Mutating a nanobody against a bacterial DUF2185 protein

The target is a bacterial DUF2185 domain-containing protein: MKIIEENKNKSAITTKYVVNNNSIIVSVFYDEDGDWQFFGKEEVSEEDAIVVSIQEMIDIDKSLVNLPDLKEGESAYRKNKESIWLIRK

The starting nanobody, numbered sequentially along its chain, is: EVQLVESGGGLVQAGGSLRLFCAASGFTFSNASMAWLRQAPGKRREWVALIFGSGKPLYAKSVKDRFTISRDNAKNTVSLQMNSLKPEDTAIYFCAKPKGVFRLGYDSWGQGTQVTVSS

Computed backbone of the complex, before any changes:
């Protein structure tokens, strides 16, 4: 699944650091059930979780349109916003 | 062995309410995150709600303010109170145990319970 082809109203999980503090997204999960999670560099606890739509996530970081095609259960990582995405199994 | 058994499904008119229950066994329940998923006919299974071990809930935007997830660690149960039901909520609802506390992916889910919302 490419994120640009996903239902824009679908709910996804991210963190308060990404939403409120402009943390750069460095980890993206497309899980076995086709749901998305987006994380910055910060260590994350339960209190940090926030729900957003796919559209809201793209609006926060337009570089997400460059994500590779992810199969269910795959994840993508990058070091910074200028780095390419690397797929991890 | 992890076992999750859903109950409480049924037929309800639009605008009505229903409460689902999940009985859990085979793991340390109080520390685990628990989730409700649903699968409508011809659609992929989708996440509905999650409750952390701490009791903090998260909701998909489509159900926020209408559904309430809760847990009872003394009884090893998770429940989903569903209010203001819409025909779009028609699905098989599954109780699921995430693989991790925060990062989703599920290692167990139950047989499911049918919820049908008539217009």
């Amino acid at each position: 699944m490419k994120i640009i082809e996903e239902n824009k109203n679908k709910s996804a999980i991210t963190t308060k650091y990404v939403v409120n503090n402009n943390s750069i997204i460095v980890s993206v999960f497309y899980d076995e059930d086709g749901d998305w999670q987006f994380f910055g560099k910060e260590e994350v606890s339960e209190e940090d979780a926030i729900v957003v739509s796919i559209q809201e996530m793209i609006d926060i970081d337009k570089s997400l349109v460059n994500l590779p095609d992810l199969k269910e259960g795959e994840s993508a990582y990058r070091k910074n916003k200028e780095s390419i995405w690397l797929i991890r199994k | 062995e992890v076992q999750l058994v859903e109950s409480g499904g049924g037929l309800v008119q639009a605008g009505g309410s229903l409460r689902l229950f999940c009985a859990a066994s085979g793991f340390t329940f109080s520390n685990a995150s628990m989730a409700w998923l649903r699968q409508a006919p011809g659609k992929r299974r989708e996440w509905v709600a999650l409750i952390f071990g701490s009791g903090k809930p998260l909701y998909a935007k489509s159900v926020k303010d209408r559904f309430t997830i809760s847990r009872d660690n003394a009884k090893n149960t998770v429940s989903l109170q569903m209010n203001s039901l819409k025909p779009e909520d028609t699905a098989i609802y599954f109780c699921a145990k995430p693989k991790g506390v925060f990062r989703l992916g599920y290692d167990s889910w139950g047989q499911g319970t049918q919820v049908t919302v008539s217009s």

All structures and binding effects here are computed rather than measured, and may be mistaken.

Problem: The first round tries Lys56Tyr in the binder's CDR2 loop, where the lysine hydrogen-bonds to the backbone of target Glu46, Glu47 and Ala49. What is the consequence for binding?

Solution: Predicted binding is essentially unaltered, and the starting design stays. The tyrosine rests against target Glu46 and Glu47, which may make up for the lost hydrogen bonds.

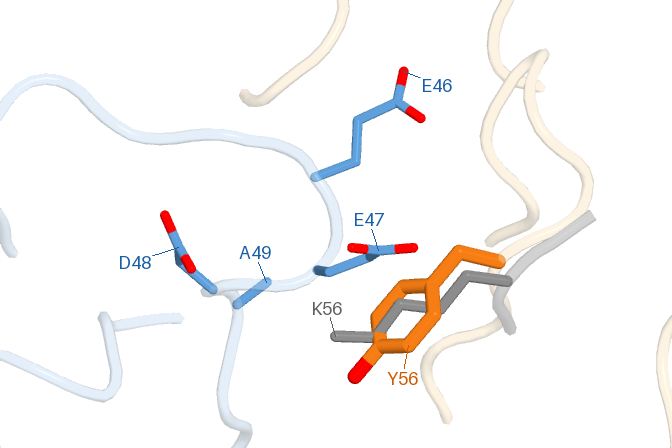
Lys56Tyr, with the old side chain gray, the new one orange and target Glu46, Glu47, Asp48 and Ala49 blue. The close-ups each come from a single predicted structure, whose polar contacts are dashed; the discussion ignores those that don't recur across predictions.

Problem: Binder Phe52 lies against target Glu46 and Ala49, Tyr59 grazes target Val51, and Phe102 in CDR3 meets target Phe39, Val44 and Ala49. Is Phe52Lys/Tyr59Val/Phe102Tyr favorable?

Solution: No, it is predicted to be very unfavorable. No reliable binding arrangement emerges. Adding polar groups at two packing positions may be responsible, but the effects cannot be separated.

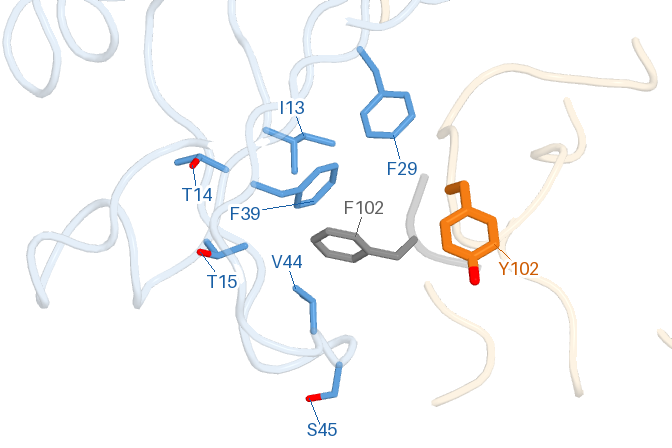
Phe102Tyr overlaid on the earlier pose, near target Phe39 and Val44.

Problem: Phe52His changes only the CDR2 ring that contacts target Glu46 and Ala49. How does it fare against the starting design?

Solution: It fares worse in the prediction. Histidine hydrogen-bonds to target Glu46, but loses the contact with target Ala49, as does binder Lys56. The new bonds probably fail to repay the lost nonpolar packing.

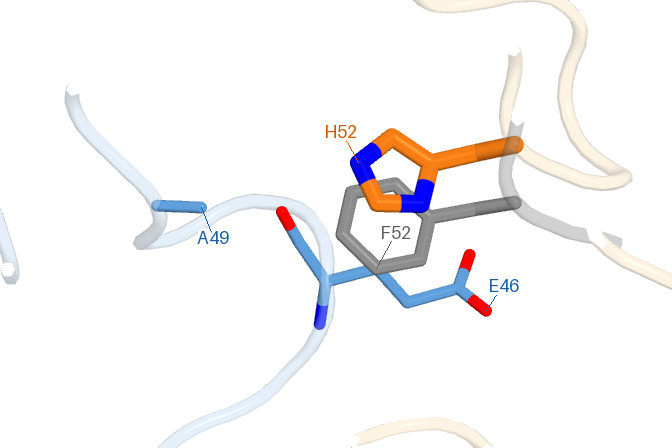
Phe52His beside target Glu46 and Ala49.

Problem: In the binder's CDR3, Pro98 has no lasting target contact, Lys99 forms a salt bridge with target Glu32, and Phe102 meets target Phe39, Val44 and Ala49. Does Pro98Leu/Lys99Glu/Phe102Leu help or hurt?

Solution: It helps predicted binding, and all three mutations carry forward. Leu102 keeps target Phe39 and Val44, binder Trp47 gains contact with target Asp35, and neither Leu98 nor Glu99 steadily touches the target. The salt bridge appears dispensable. Leucine may suit the hydrophobic patch, though no single mutation can take the credit.

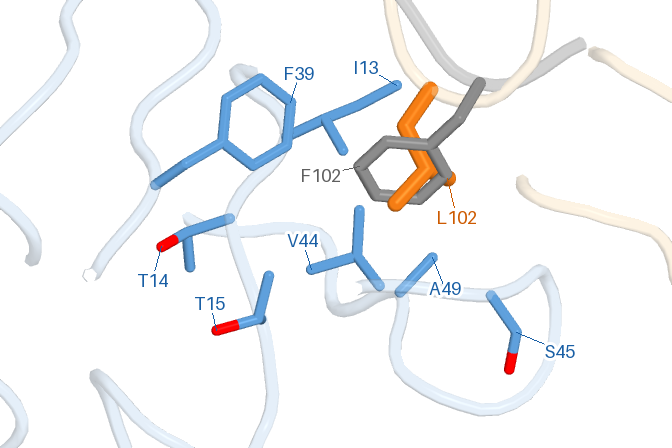
Phe102Leu among target Phe39, Val44 and Ala49.

Problem: Binder Phe52 and Val101 both lean on target Glu46, while Lys56 bonds to the nearby target backbone. What impact does Phe52Arg/Lys56Ile/Val101Gln have on binding strength?

Solution: Predicted strength decreases sharply. Arg52 and Ile56 still touch target Glu46, but Gln101 hardly does, the lysine's hydrogen bonds vanish, and binder Leu102 leaves target Phe39. Arginine gains no salt bridge despite its acidic neighbor, so little seems to offset those losses.

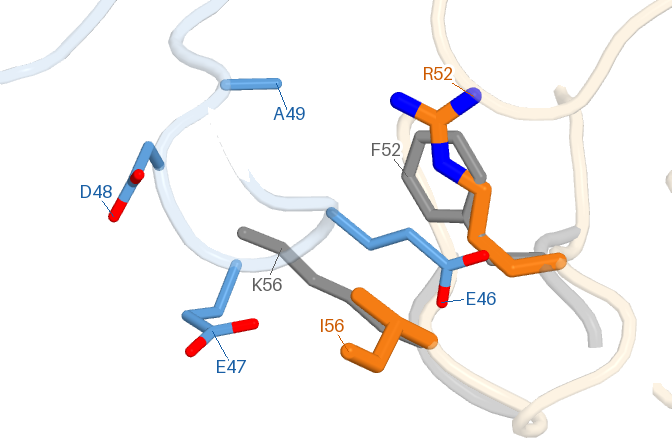
Lys56Ile and Phe52Arg beside target Glu46, Glu47 and Ala49.

Problem: Binder Ser54 hydrogen-bonds to target Glu46, Leu58 covers target Ala49 and Val51, and Leu102 covers target Phe39 and Val44. What does Ser54Asp/Leu58Met/Leu102Asn do to binding?

Solution: Predicted binding is greatly reduced, and the binder cannot be placed with confidence. Aspartate may be repelled by the target's glutamate, and asparagine is probably a poor partner for a hydrophobic patch.

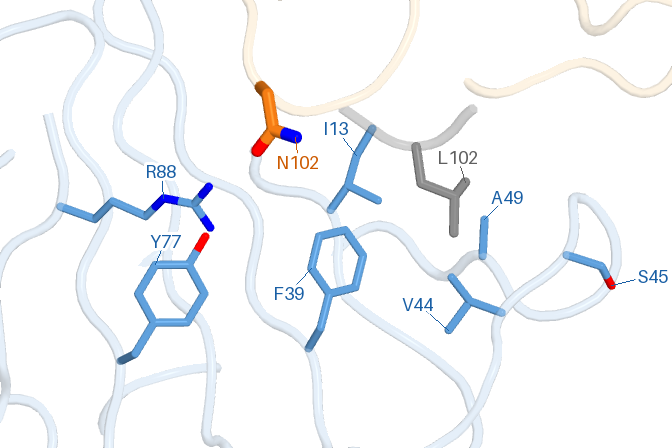
Leu102Asn overlaid on the earlier pose, near target Phe39, Val44 and Ala49.

Problem: Ser54Thr/Leu104Phe/Tyr106His alters the serine bonded to target Glu46 and two CDR3 residues. Leu104 touches target Ile13 and Gln37, bonding to the latter through its own backbone, and Tyr106 rests on target Asp33. Is this a favorable change?

Solution: No, the prediction is unfavorable. Thr54 keeps the hydrogen bond. Phe104 spreads onto target Asp31 and Asp35 but loses the backbone bond, and His106 only brushes target Asp33. A large nonpolar ring may be ill suited to those acidic neighbors.

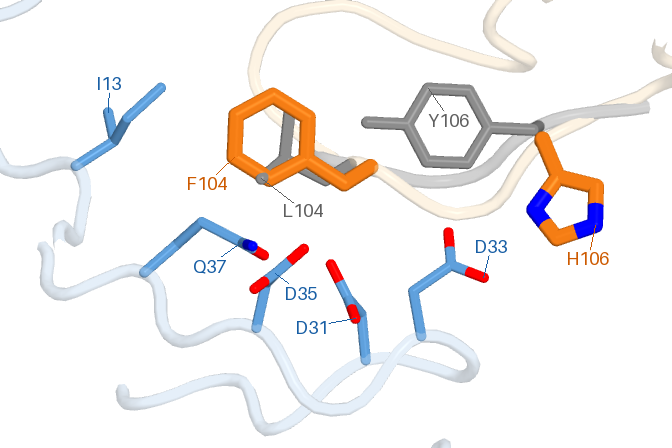
Leu104Phe and Tyr106His with target Ile13, Asp31, Asp33, Asp35 and Gln37.

Problem: Binder Lys56 holds the target backbone around Glu47, Tyr59 skims target Val51, and Leu104 contacts target Ile13 and Gln37. How does Lys56Thr/Tyr59Leu/Leu104Val fare against the best design so far?

Solution: It is predicted to fare much worse. Thr56 has no stable contact, Val104 only grazes target Asp31 and Gln37, and Leu59 stays peripheral. The shorter side chains at 56 and 104 probably cannot reach their former partners, and no new contact compensates.

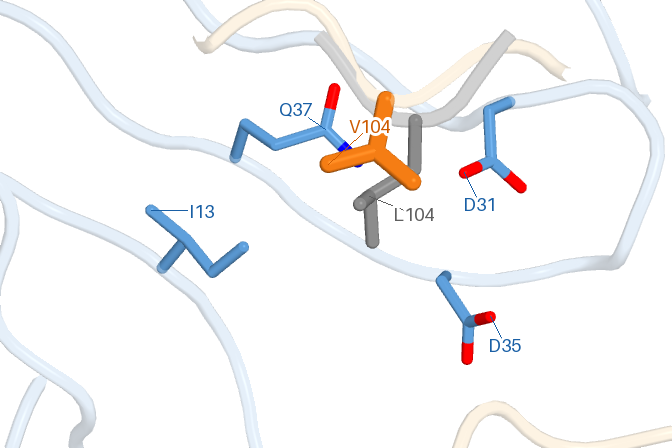
Leu104Val with target Ile13, Asp31 and Gln37.

Problem: Binder Phe52 sits against target Glu46, Leu102 against target Phe39 and Val44, and Leu104 against target Ile13 and Gln37. Does Phe52Glu/Leu102Ile/Leu104Gln help or hurt?

Solution: It hurts predicted binding badly, leaving no trustworthy structure from which to read contacts. A glutamate facing target Glu46 could cause repulsion, though the two CDR3 mutations may contribute as well.

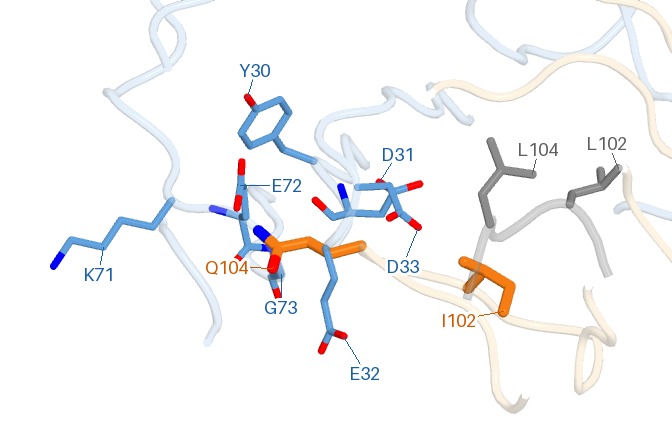
Leu102Ile and Leu104Gln overlaid on the earlier pose, with target Tyr30, Asp31, Glu32 and Asp33.

Problem: Lys56Asn/Arg103Met/Tyr106His replaces the binder's backbone-bonding lysine, a CDR3 arginine lying on target Phe29 and the tyrosine on target Asp33. What happens to binding strength?

Solution: Computed strength falls steeply. Met103 keeps target Phe29 and His106 hydrogen-bonds to target Asp33, but Asn56 scarcely reaches target Glu47, and binder Leu104 lets go of target Gln37. The losses apparently outweigh the new bond.

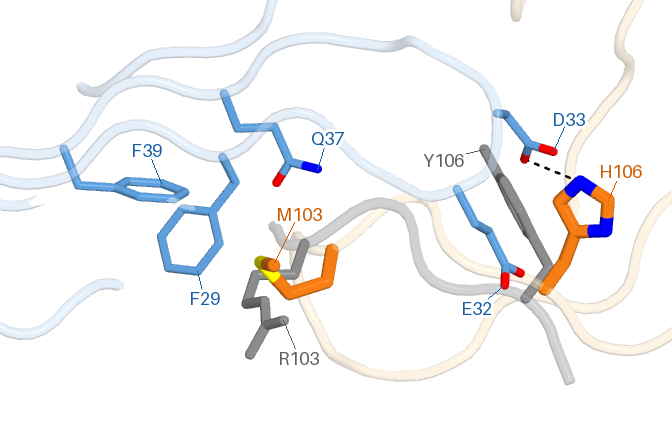
Arg103Met and Tyr106His with target Phe29, Asp33 and Gln37.

Problem: Asn31Lys changes a residue in the binder's CDR1 that makes no lasting contact with the target. What is the consequence for binding?

Solution: Predicted binding is about the same, and the mutation is not kept. The lysine also stays clear of the target, so its charge is probably too distant to matter.

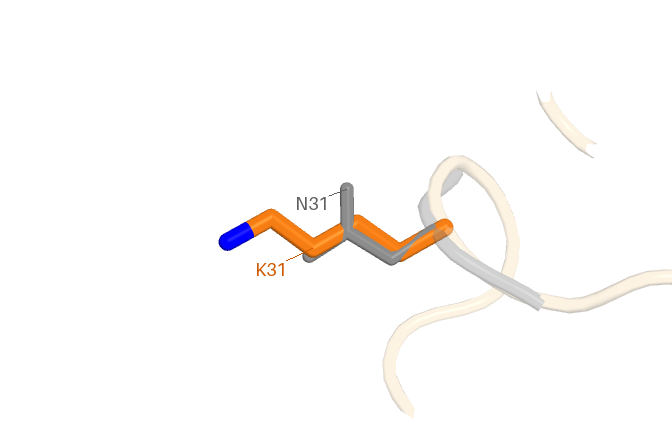
Asn31Lys, with no target residue near enough to be drawn.

Problem: Leu104Lys puts a positive charge where the binder's leucine touches target Ile13 and Gln37 and makes a backbone hydrogen bond to the latter. Is it favorable?

Solution: Yes, it is predicted to be favorable, and Lys104 joins the best design so far. The lysine itself only skims target Gln37. Elsewhere, the backbones of binder Arg103 and Ser54 gain hydrogen bonds to target Gln37 and Glu46 respectively, and binder Leu58 reaches target Ile13. The benefit may come from this resettling, or from a general attraction to the acidic surface, since the lysine forms no salt bridge.

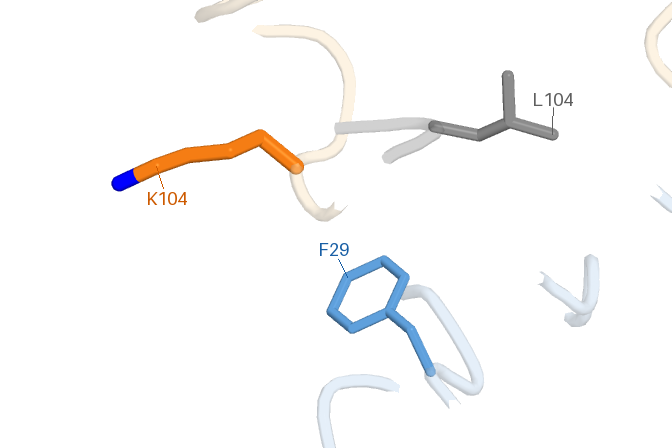
Leu104Lys near target Phe29, with the old binder overlaid on the new pose.

Problem: Binder Phe52 now contacts target Glu46 and Ala49, Pro57 in CDR2 has no stable partner on the target, and Lys104 brushes target Gln37. How does Phe52Leu/Pro57Thr/Lys104Leu fare?

Solution: It fares far worse in the prediction. Leu52 keeps only target Glu46, and Leu104 returns to target Ile13. Binder Ser54 switches from target Glu46 to Glu47, while binder Ser33 picks up a bond to target Glu46. Losing the proline may loosen CDR2, but the contacts alone do not explain so large a drop.

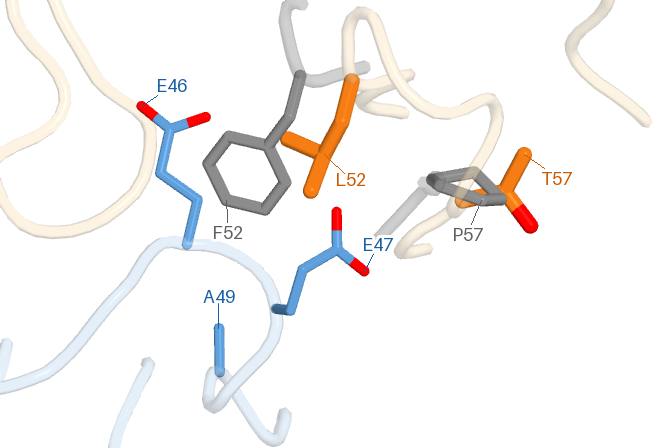
Phe52Leu and Pro57Thr with target Glu46, Glu47 and Ala49.

Problem: Gly53Pro replaces a CDR2 glycine that lies at the very edge of contact with target Glu46. Does it help or hurt?

Solution: It hurts modeled binding severely. Proline is just as marginal a contact. Binder Lys56 stops packing against target Glu47 and binder Val101 leaves target Glu46, although binder Leu102 and Tyr106 gain target Ile13 and Asp33 respectively. Proline restricts the backbone, which may fit poorly with the loop's present side chains.

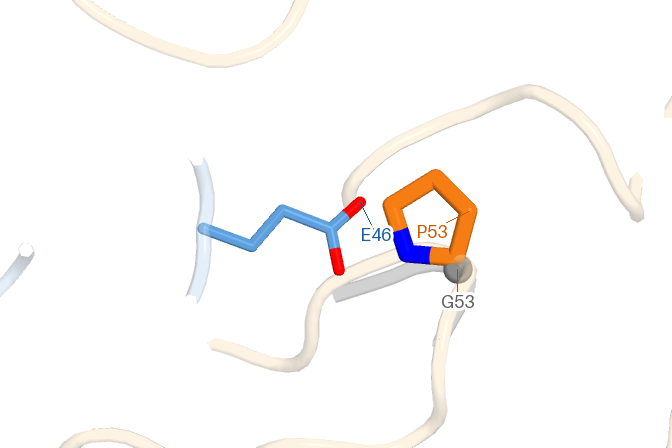
Gly53Pro beside target Glu46.

Problem: Binder Phe52 covers target Glu46 and Ala49, Arg103 lies on target Phe39 with its backbone bonded to target Gln37, and Lys104 grazes that same glutamine. What impact does Phe52Ile/Arg103Phe/Lys104Arg have?

Solution: Expected binding strength decreases greatly. Phe103 retains both partners, but Ile52 loses target Ala49 and Arg104 finds no steady contact. Binder Ser54 again trades target Glu46 for Glu47. A poorer fit in CDR2 and one less positive charge facing an acidic target may both contribute.

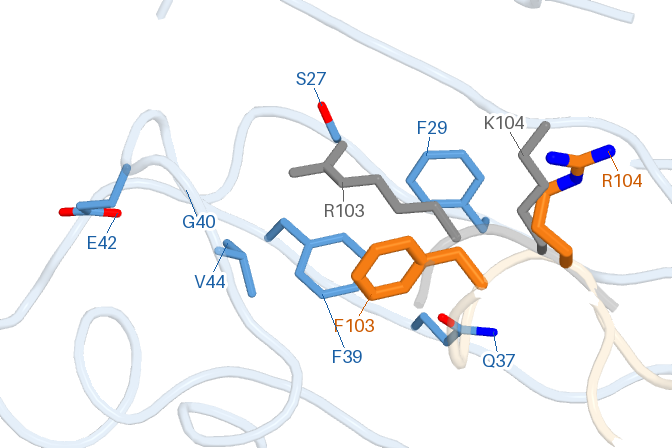
Arg103Phe and Lys104Arg with target Phe29, Gln37 and Phe39.

Problem: Binder Lys56 bonds to the backbone of target Glu46, Glu47 and Ala49, Leu102 rests on target Phe39 and Val44, and Gly105 in CDR3 has no consistent contact. What does Lys56Gly/Leu102Val/Gly105Glu do to binding?

Solution: Predicted binding is much reduced, and the binder shifts on the target. Gly56 merely skims target Val51, Val102 meets target Phe29, Gln37 and Phe39, and Glu105 finds no partner. Binder Lys104 gains salt bridges to target Asp31 and Asp33, while framework Arg45 loses its bridge to target Asp33. The new bridges apparently cannot replace the lost anchors.

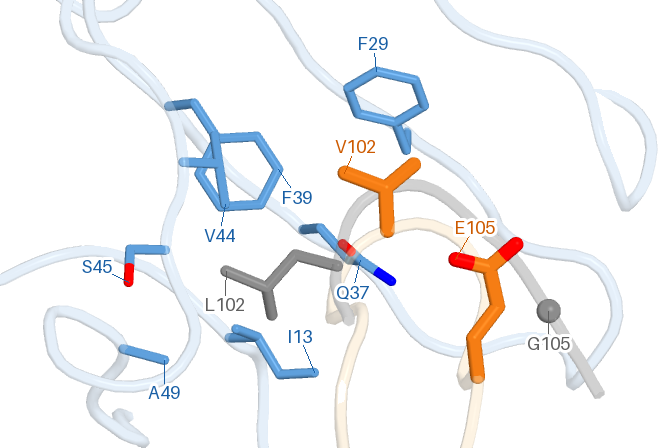
Leu102Val and Gly105Glu with target Phe29, Gln37, Phe39 and Val44.

Problem: Val101Asn puts an amide in place of the CDR3 valine that leans on target Glu46. Is this change favorable?

Solution: No, it is computed to be unfavorable. Asn101 hydrogen-bonds to target Glu46, but the valine's packing disappears, along with the backbone bond from binder Ser54 to that glutamate. As with Phe52His, a polar side chain must shed water to make its bond, which may cost more than it returns.

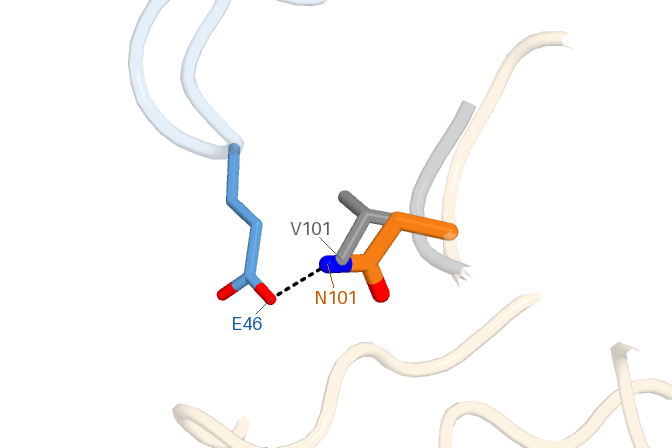
Val101Asn beside target Glu46.

Problem: Binder Phe52 contacts target Glu46 and Ala49, Gly53 just reaches target Glu46, and Lys104 just reaches target Gln37. How does Phe52Leu/Gly53Pro/Lys104Leu fare against the best design so far?

Solution: It is predicted to fare better, and all three mutations are kept. Leu52 lies against target Glu46 and Glu47, Pro53 has no lasting contact, and Leu104 regains target Ile13. Binder Ser54 bonds to target Glu47, while target Glu46 gains a backbone bond from binder Val101 and packing from binder Leu102. Gly53Pro alone was strongly unfavorable, as were the other two mutations alongside Pro57Thr. The effects therefore seem to depend on context, perhaps because a proline at 53 fits next to leucine but not phenylalanine.

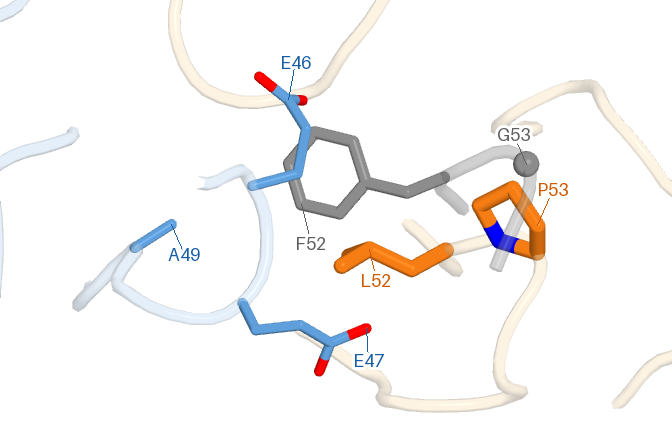
Phe52Leu and Gly53Pro with target Glu46, Glu47 and Ala49.

That round gives the best design overall, predicted to bind far better than the start. It carries Phe52Leu/Gly53Pro/Pro98Leu/Lys99Glu/Phe102Leu, with position 104 back at its original leucine.

Its sequence is: EVQLVESGGGLVQAGGSLRLFCAASGFTFSNASMAWLRQAPGKRREWVALILPSGKPLYAKSVKDRFTISRDNAKNTVSLQMNSLKPEDTAIYFCAKLEGVLRLGYDSWGQGTQVTVSS

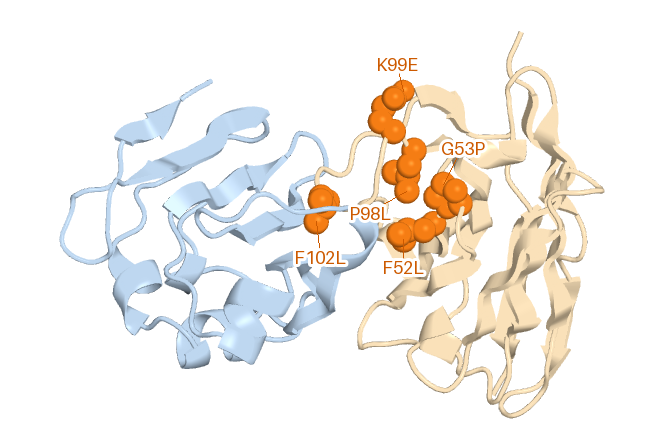
The whole final complex, with the target pale blue, the binder pale orange and the side chains that differ from the start as orange spheres.

The predictions favor a binder that surrounds target Glu46 and Glu47 with nonpolar packing and a few well-placed hydrogen bonds. Binder Leu52, paired with Pro53, supplies packing along with Val101, while Ser54 bonds to target Glu47 and Lys56 to the target backbone. Tyrosine is also tolerated at 56. In CDR3, the predictions favor leucine at 102 against target Phe39 and Ala49, arginine at 103 across target Phe29 and Phe39, leucine or lysine at 104, and tyrosine at 106 on target Asp33.

Unchanged binder residues complete the modeled interface. Trp47 and Leu58 cover the nonpolar surface around target Val51, and framework Arg44, Arg45 and Lys61 form salt bridges with target Glu72, Asp33 and Glu56 respectively.

The predictions disfavor polar side chains at binder positions 52 and 101, even when they add a hydrogen bond, and Pro53 introduced alone beside Phe52. Short side chains at 56, an acid at 54 and polar groups at 102 also look worth avoiding, though that evidence comes only from rounds with several mutations.